# A nanobody on the sheet and helix of a DUF4440 protein

The surface at issue is a broad apolar patch with a polar, partly acidic border. It belongs to a DUF4440 domain-containing protein from Halioxenophilus aromaticivorans, and the chain used may be one domain of it. On the target's strands, I35 and M37 offered greasy side chains, with Q40 and Q42 as polar neighbours and L38, V44 and P46 close by. Beside the strands ran a helix whose exposed side carried E50, E53, V54, Q57, A58 and H61.

Target sequence: MVQQVINAVEVATNQLDPHALGAMMADDVVIELNINMLGQQQVVSPNKDEYIEVLSQAWTHFEGYQYQRTETDIDLHEDRAVVRAKVRESMVINGQKVAGTSSEEVEIRLVGGEPKITHVVGFSSL

The binder was a nanobody of 112 residues, numbered here straight along the chain and not by an antibody scheme.

Starting nanobody: EVQLVESGGGLVQAGGSLRLSCVASGITNSLYFMAWYRQPPGNERDWVATIFVSTTDYADSVKGRFTVSRDNAKNTLYLQMNSLEPEDTATYYCWDYLLQIWGQGTLVTVSS

Co-folded model of the target and the binder:
């Protein structure tokens, strides 16, 4: 079940499909994104709808997008799984090549009998 | 092509106010993750403020004096600057985090 969620997220992300990504997330998912860009660290905590909307807008401008987990660690507990991953991303935005790395920690729980992402902590540098 | 164009800069006396605008063209309803930066003469660009959807954050030096807002219908980001000080003199730029593009900049000069 956990590996199926991890795989579905990777497929949805590589296909730039925000609806498919949102299907893997609980409606009340807690999101924390730590972004280091242009010498400034920003911490943003969107709700699910805000997160999906932002991705849906950003992804319409990506060309040649690639998202690949380079390291994955899965820590199983009785009532949840904690997945830690390192990610490599690359794309073309407005004719400019952009590449970066990030790390994420994702918590997966059963929600209504289905495995869903319930917590995301992400760290990105660009 | 997508462009960000700032406007509203000018000469103002200390204690005065200005409102800067950043208009996105070539794209609609996309100003969800934006920032204002400023570059004082002879210096590097410094962060001023960020807006993510409805959440805003500010550099300590401008807290309480500057306010970021967004009008999605006009595809415009605003920076309201009150109680301006000579140290606020800079070229002000908007930045789109999602598209990783800068605007052209608008000059603000605050005289004593």
């Amino acid at each position: 079940m956990v590996q199926q969620v991890i795989n579905a997220v990777e497929v949805a992300t590589n296909q730039l499909d925000p609806h498919a990504l949102g299907a893997m997330m609980a409606d009340d998912v807690v999101i924390e994104l730590n972004i280091n860009m242009l010498g400034q660290q920003q911490v943003v905590s969107p709700n699910k709808d805000e997160y999906i909307e932002v991705l849906s807008q950003a992804w319409t401008h990506f060309e040649g997008y690639q998202y690949q987990r380079t390291e994955t660690d899965i820590d199983l507990h009785e009532d949840r799984a904690v997945v830690r991953a390192k990610v490599r991303e690359s794309m073309v935005i407005n004719g400019q090549k952009v590449a970066g790395t990030s790390s994420e920690e994702v918590e997966i729980r059963l929600v209504g009998g289905e495995p869903k992402i319930t917590h995301v902590v992400g760290f990105s540098s660009l | 092509e997508v462009q960000l164009v700032e406007s509203g800069g000018g000469l103002v006396q200390a204690g005065g106010s200005l409102r800067l605008s950043c208009v996105a063209s070539g794209i609609t309803n996309s100003l969800y993750f934006m920032a204002w930066y400023r570059q004082p003469p002879g210096n590097e660009r410094d962060w001023v403020a960020t807006i993510f959807v409805s959440t805003t954050d500010y550099a300590d030096s401008v807290k309480g004096r500057f306010t970021v807002s967004r009008d999605n219908a006009k595809n415009t980001l605003y920076l309201q600057m009150n109680s301006l000080e000579p140290e606020d003199t800079a070229t002000y730029y908007c930045w789109d985090y999602l598209l990783q593009i800068w605007g052209q900049g608008t000059l603000v000069t605050v005289s004593s």

In the starting model, CDR1 placed I27 at H61, Y32 over E53, V54 and Q57, and F33 on I35. CDR2 set T50 against Q42, F52 among V44, P46 and V54, and V53 at E50. From CDR3, W95 and Y97 covered M37, while L98 and L99 reached the helix. Framework residues Y37, W47 and W102 filled in around L38, Q40 and Q42.

Structures and outcomes alike were computed: a prediction model's view of the interface settled each verdict, and nothing was measured. Whether any of these designs really binds is unknown. Each variant was compared with the current lead, the best design up to that point.

## The H61 end of the helix and the strand at I35

The first variant carried I27L, in CDR1. Binding outlook: likely neutral, so the current lead kept I27. The isoleucine had rested against the target's H61, and the leucine made no steady contact with the target. Both side chains are apolar and similar in size, and the contact at H61 probably contributed little to the prediction.

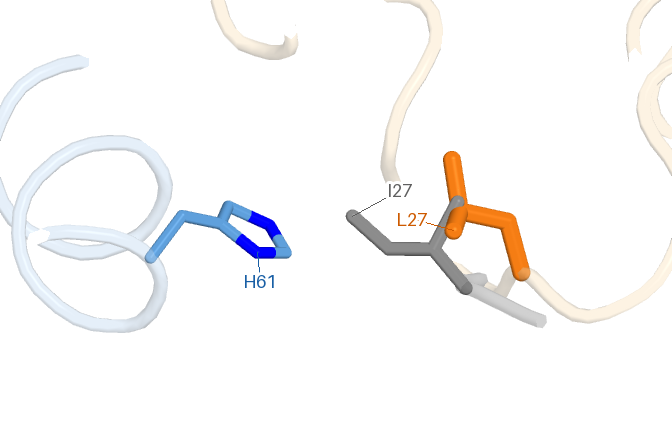
Close-up of I27L, with the old side chain in gray, the new one in orange and the target's H61 in blue. Only one of the repeated predictions is pictured each time, with dashes for its possible hydrogen bonds; the text goes by what most predictions agree on, which may be fewer bonds.

The next variant carried F33Y, also in CDR1. With this mutation taken on, engagement with the target was predicted to be preserved, and F33 stayed in the lead. Phenylalanine and tyrosine both lay against the target's I35. The added hydroxyl found no target partner in this model, which may be why the swap made little difference.

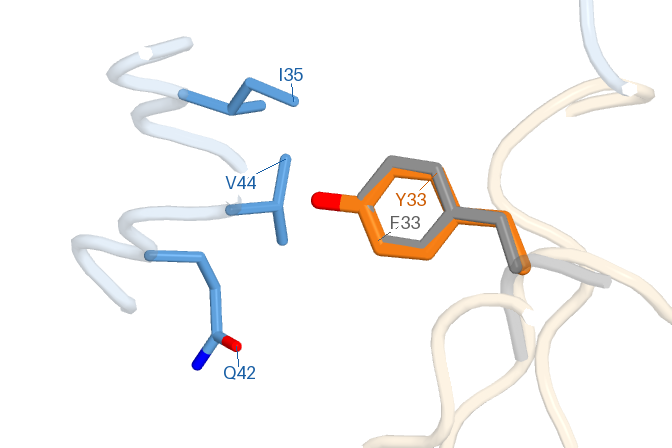
Close-up of F33Y, showing the target's I35, Q42 and V44.

L99R, near the tip of CDR3, was looked at next. Predicted call: does nothing to binding, and L99 was kept. The leucine had touched H61. The arginine kept that contact and added an H-bond to the same histidine, while the binder's I27 let go of it. One plausible reading is that the new polar contact was offset by the cost of taking a charged side chain out of water.

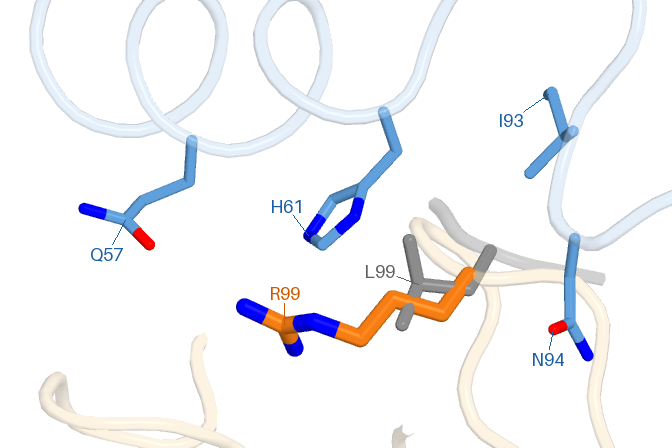
Close-up of L99R, showing the target's Q57, H61, I93 and N94.

I27V returned to the first position. Binding outlook: likely neutral, and the lead was again unchanged. Valine is slightly smaller than isoleucine but equally apolar, and it still sat against H61. Since leucine lost this contact and valine held it with the same predicted result, the contact itself seemed to carry little weight.

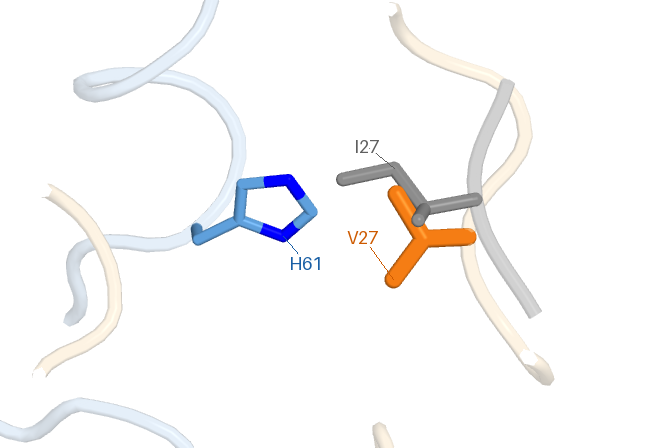
Close-up of I27V, showing the target's H61.

## CDR3 over the sheet, and its neighbours

The variant after that carried Q100M, late in CDR3. Once the binder took it on, its engagement with the target was predicted to be enhanced, and M100 became part of the current lead. Q100 had come only loosely near the target's M37, V98 and L126. M100 settled against I93 and V98, while I27 lost its touch on H61. An apolar side chain probably suits these apolar neighbours better than glutamine's polar amide.

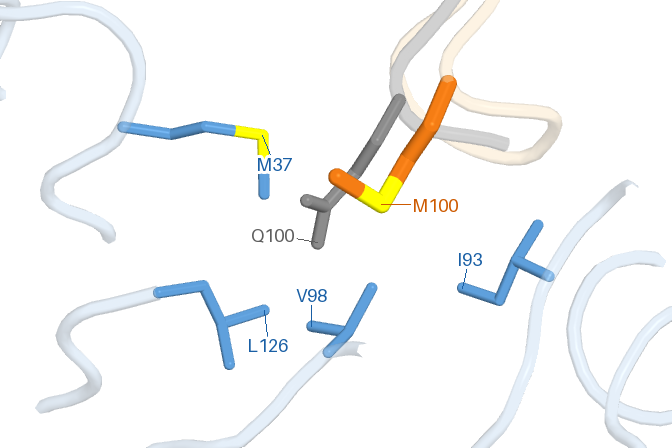
Close-up of Q100M, showing the target's M37, I93, V98 and L126.

T50A/Y97D changed CDR2 and CDR3 together. The pair was looked at as one variant, and the predicted call was that it reduces binding; T50 and Y97 stayed. T50 had both touched and H-bonded the target's Q42, and A50 did neither. D97 still lay against M37, as Y97 had. Nearby, F52 left P46 and V54 for M37, F33 gained V54, Y37 gained an H-bond to the backbone of M37, and M100 left I93. A charge beside an apolar methionine and the lost polar contact at Q42 are both plausible causes, but the pair cannot separate them.

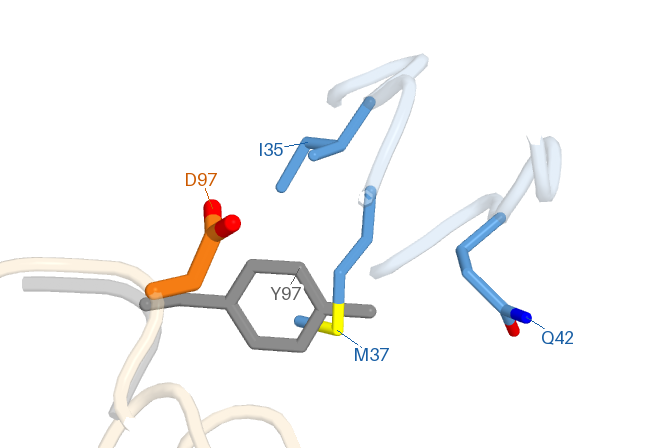
Close-up of Y97D, showing the target's I35, M37 and Q42.

F33T/Y97I replaced two aromatic residues, one in CDR1 and one in CDR3. Binding outlook: likely negative, and both aromatics were retained. T33 touched V54 on the helix where F33 had covered I35 on the strand, while I97 stayed against M37. Y37 gained an H-bond to the backbone of M37 and S54 gained one to E50, but T50 lost its packing against Q42, W95 left L38 and M100 left I93. The loss of aromatic surface over the sheet may explain the result, though neither mutation was tested alone.

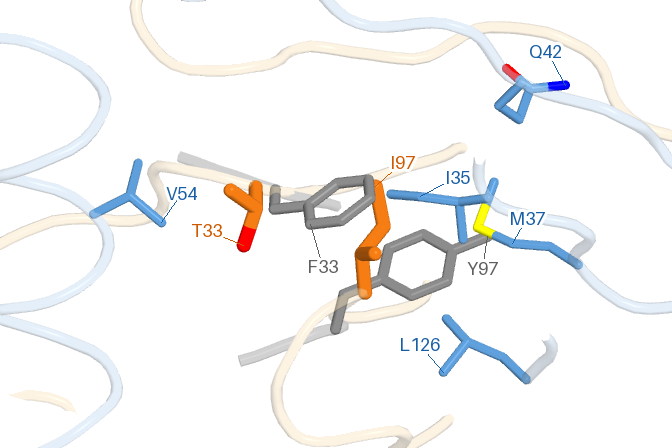
Close-up of Y97I and F33T, showing the target's I35, M37, Q42, V54 and L126.

I101K sat at the end of CDR3. With it in place, engagement with the target was predicted to be preserved, and I101 was kept. The isoleucine had only grazed the target's N94, and the lysine made no steady contact at all. The position probably lies too far out on the margin for even a new charge to matter much.

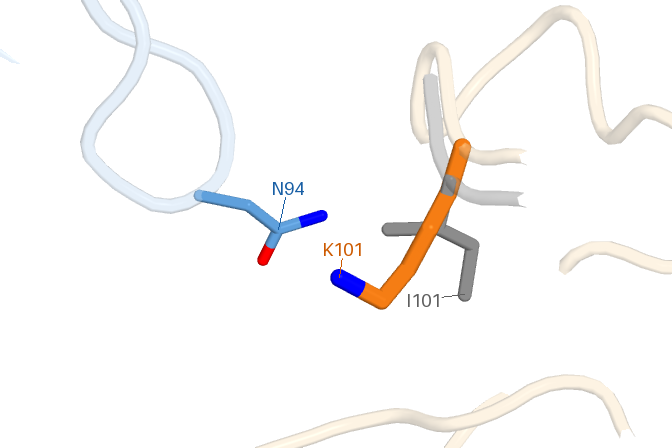
Close-up of I101K, showing the target's N94.

F33Y came up a second time, now in a lead that carried M100. Predicted call: does nothing to binding, so F33 remained. This time Y33 kept I35 and also H-bonded the target's Q42, as did the binder's own Y97. Even with those extra polar contacts the prediction did not move, perhaps because hydroxyls that leave water give up H-bonds there.

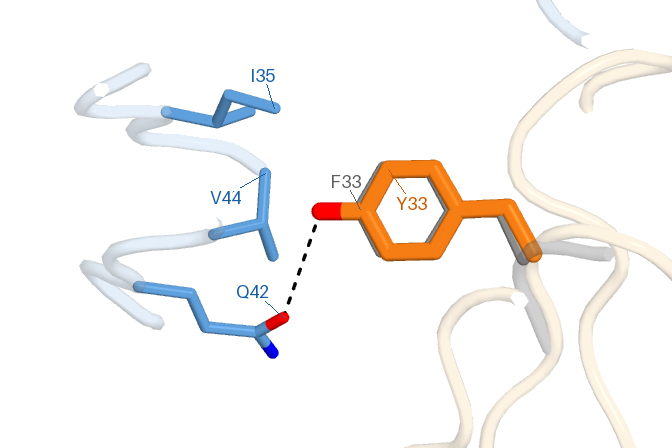
Close-up of F33Y in the later lead, showing the target's I35, Q42 and V44.

M100W put a large aromatic at the position changed earlier. Binding outlook: likely neutral, and M100 stayed. Tryptophan touched M37 and L126 as well as methionine's partners, I93 and V98, and its backbone H-bonded Q96. More contacts brought no predicted gain; methionine may already have supplied most of the apolar cover this spot could use.

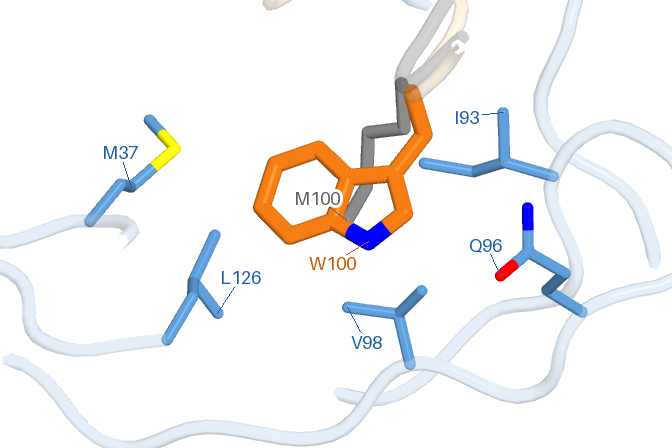
Close-up of M100W, showing the target's M37, I93, Q96, V98 and L126.

## The exposed side of the helix

N29V was a CDR1 change facing the helix. For a binder that took it on, engagement with the target was predicted to be preserved, and N29 stayed. The asparagine had rested on the target's Q57, while the valine made no steady contact. The touch on Q57 therefore seemed worth little by itself.

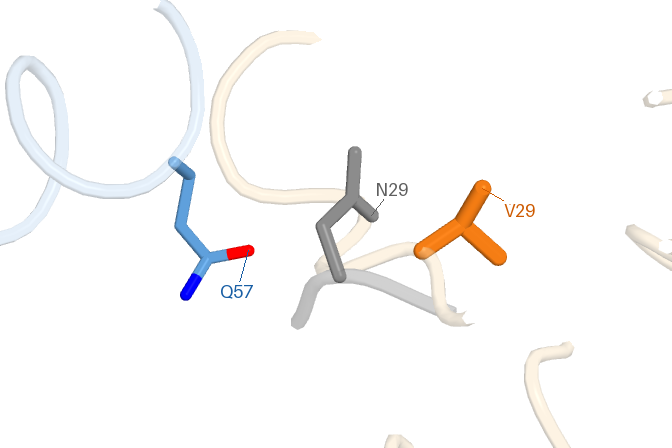
Close-up of N29V, showing the target's Q57.

L98F, in CDR3, was looked at next. Predicted call: reduces binding, and L98 was kept. Leucine and phenylalanine both lay against V54 and A58, so the direct contacts do not explain the drop; the only listed loss was M100's contact with I93. The bulkier ring may have fitted less well beside the helix, but that is a guess from size alone.

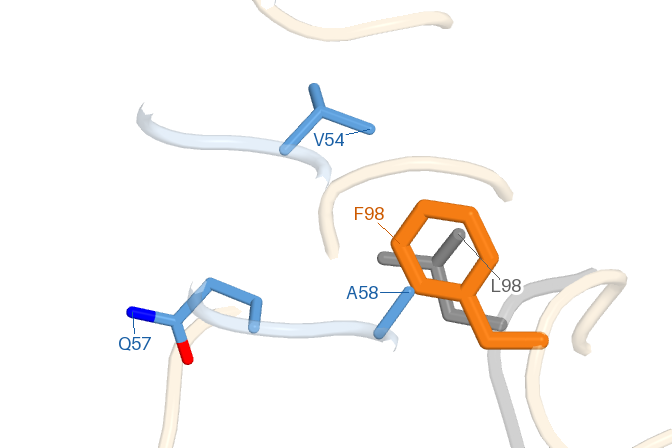
Close-up of L98F, showing the target's V54, Q57 and A58.

N29D tried an acid where valine had been tested. Binding outlook: likely positive, and D29 joined M100 in the current lead. D29 held on to Q57, reached H61 and H-bonded it, while M100 lost its contact with I93. An acidic side chain is a natural partner for histidine, which can carry a positive charge, and that probably accounts for the predicted gain.

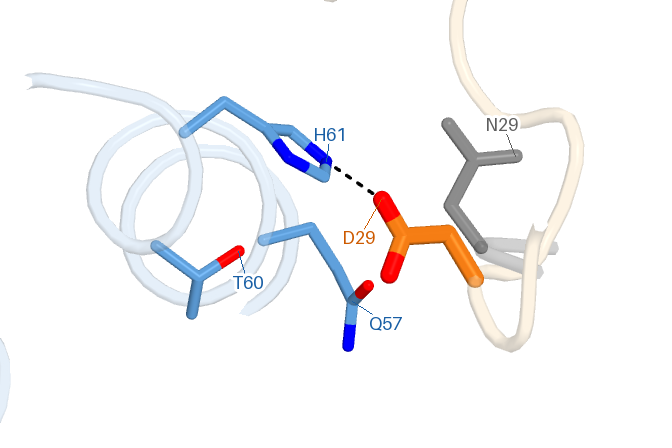
Close-up of N29D, showing the target's Q57, T60 and H61.

S54W placed a tryptophan in CDR2. With this mutation, engagement with the target was predicted to be impaired, and S54 was retained. The serine had hovered near E50; W54 H-bonded E50 through its backbone, but its large side chain gained no target contact. Elsewhere, F33 gained V54 and Y37 gained M37 and an H-bond to Q42. Against that, D29 lost its H-bond to H61, T50 its packing on Q42 and W95 its contact with L38. The ring's bulk probably disturbed the fit without paying for itself.

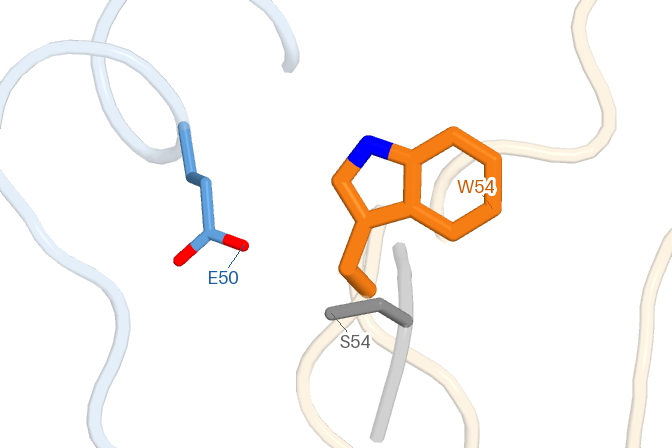
Close-up of S54W, showing the target's E50.

Y32L, in CDR1, was looked at after that. Predicted call: enhances binding, and L32 entered the current lead alongside D29 and M100. Y32 had touched E53, V54 and Q57 and H-bonded E53. L32 kept all three neighbours but not the H-bond, so the contact list alone does not show where the gain came from. Perhaps a purely apolar side chain suited V54 better and left no hydroxyl to satisfy.

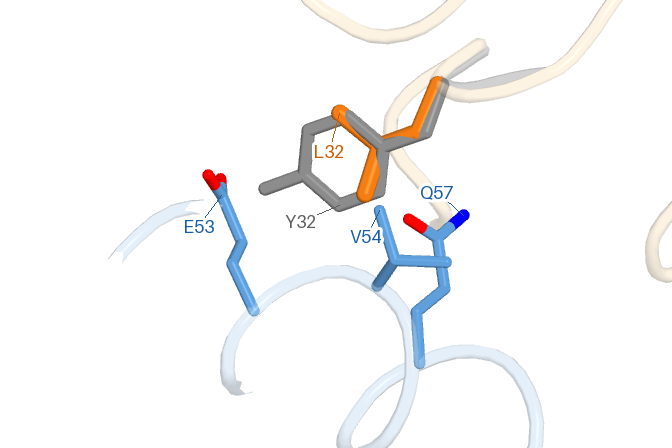
Close-up of Y32L, showing the target's E53, V54 and Q57.

V53K/D57L changed two CDR2 positions at once. Binding outlook: likely positive, and both mutations were carried forward. V53 had touched E50; K53 touched E50 and E53 and formed a salt bridge with E53. D57 had made no steady contact, whereas L57 lay on V44. F33 gained V54, and Y37 gained M37 and an H-bond to Q42 in place of one to the backbone of L38. T50 lost its packing on Q42 and W95 its contact with L38. Opposite charges at the helix and apolar cover on V44 both make sense, but the credit cannot be divided between them.

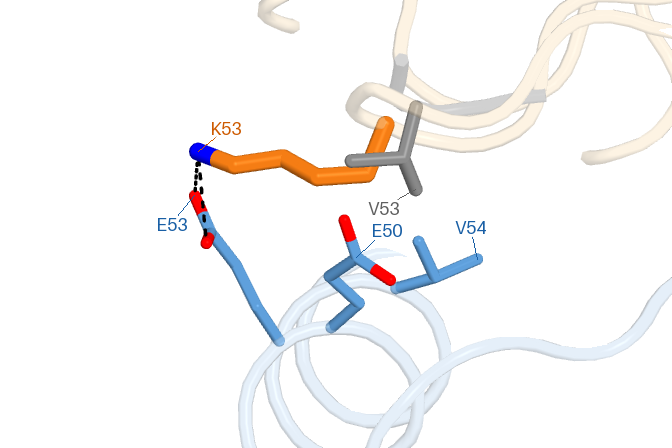
Close-up of V53K, showing the target's E50, E53 and V54.

The last lead was also the overall best: N29D/Y32L/V53K/D57L/Q100M. It was predicted to be far better than the starting nanobody, with a confidently modelled interface.

Final nanobody: EVQLVESGGGLVQAGGSLRLSCVASGITDSLLFMAWYRQPPGNERDWVATIFKSTTLYADSVKGRFTVSRDNAKNTLYLQMNSLEPEDTATYYCWDYLLMIWGQGTLVTVSS

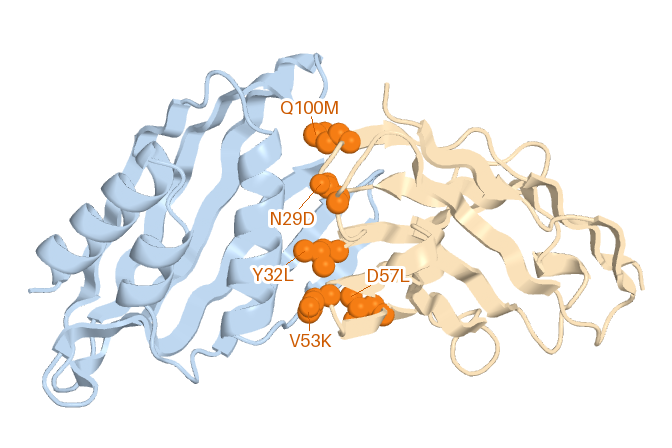
The whole final complex, with the target in pale blue, the binder in pale orange and the side chains that differ from the start as orange spheres.

## What this target wants from a binder

The predictions favor an apolar core over the sheet. Position 100 should be apolar: methionine outranked glutamine, and tryptophan matched methionine without improving on it. Position 33 accepted phenylalanine or tyrosine. Aromatics at 33 and 97 look worth keeping, since both pairs that removed Y97 fell, although no single mutation proved either point. T50, which H-bonds Q42, is also best left alone, with the same doubt.

Along the helix, the predictions favor side chains matched to each neighbour. They prefer an acid at 29, facing H61, and leucine at 32 and 98, near V54. Lysine at 53, facing E50 and E53, and leucine at 57, on V44, did well together but were never separated. Bulk is the thing to avoid here, as phenylalanine at 98 and tryptophan at 54 both ranked lower.

Positions 27, 99 and 101 tolerated the changes tried and offer little leverage on this evidence. Nor is a longer contact list a reliable guide: several variants gained contacts without any predicted benefit, while Y32L lost an H-bond and still moved ahead.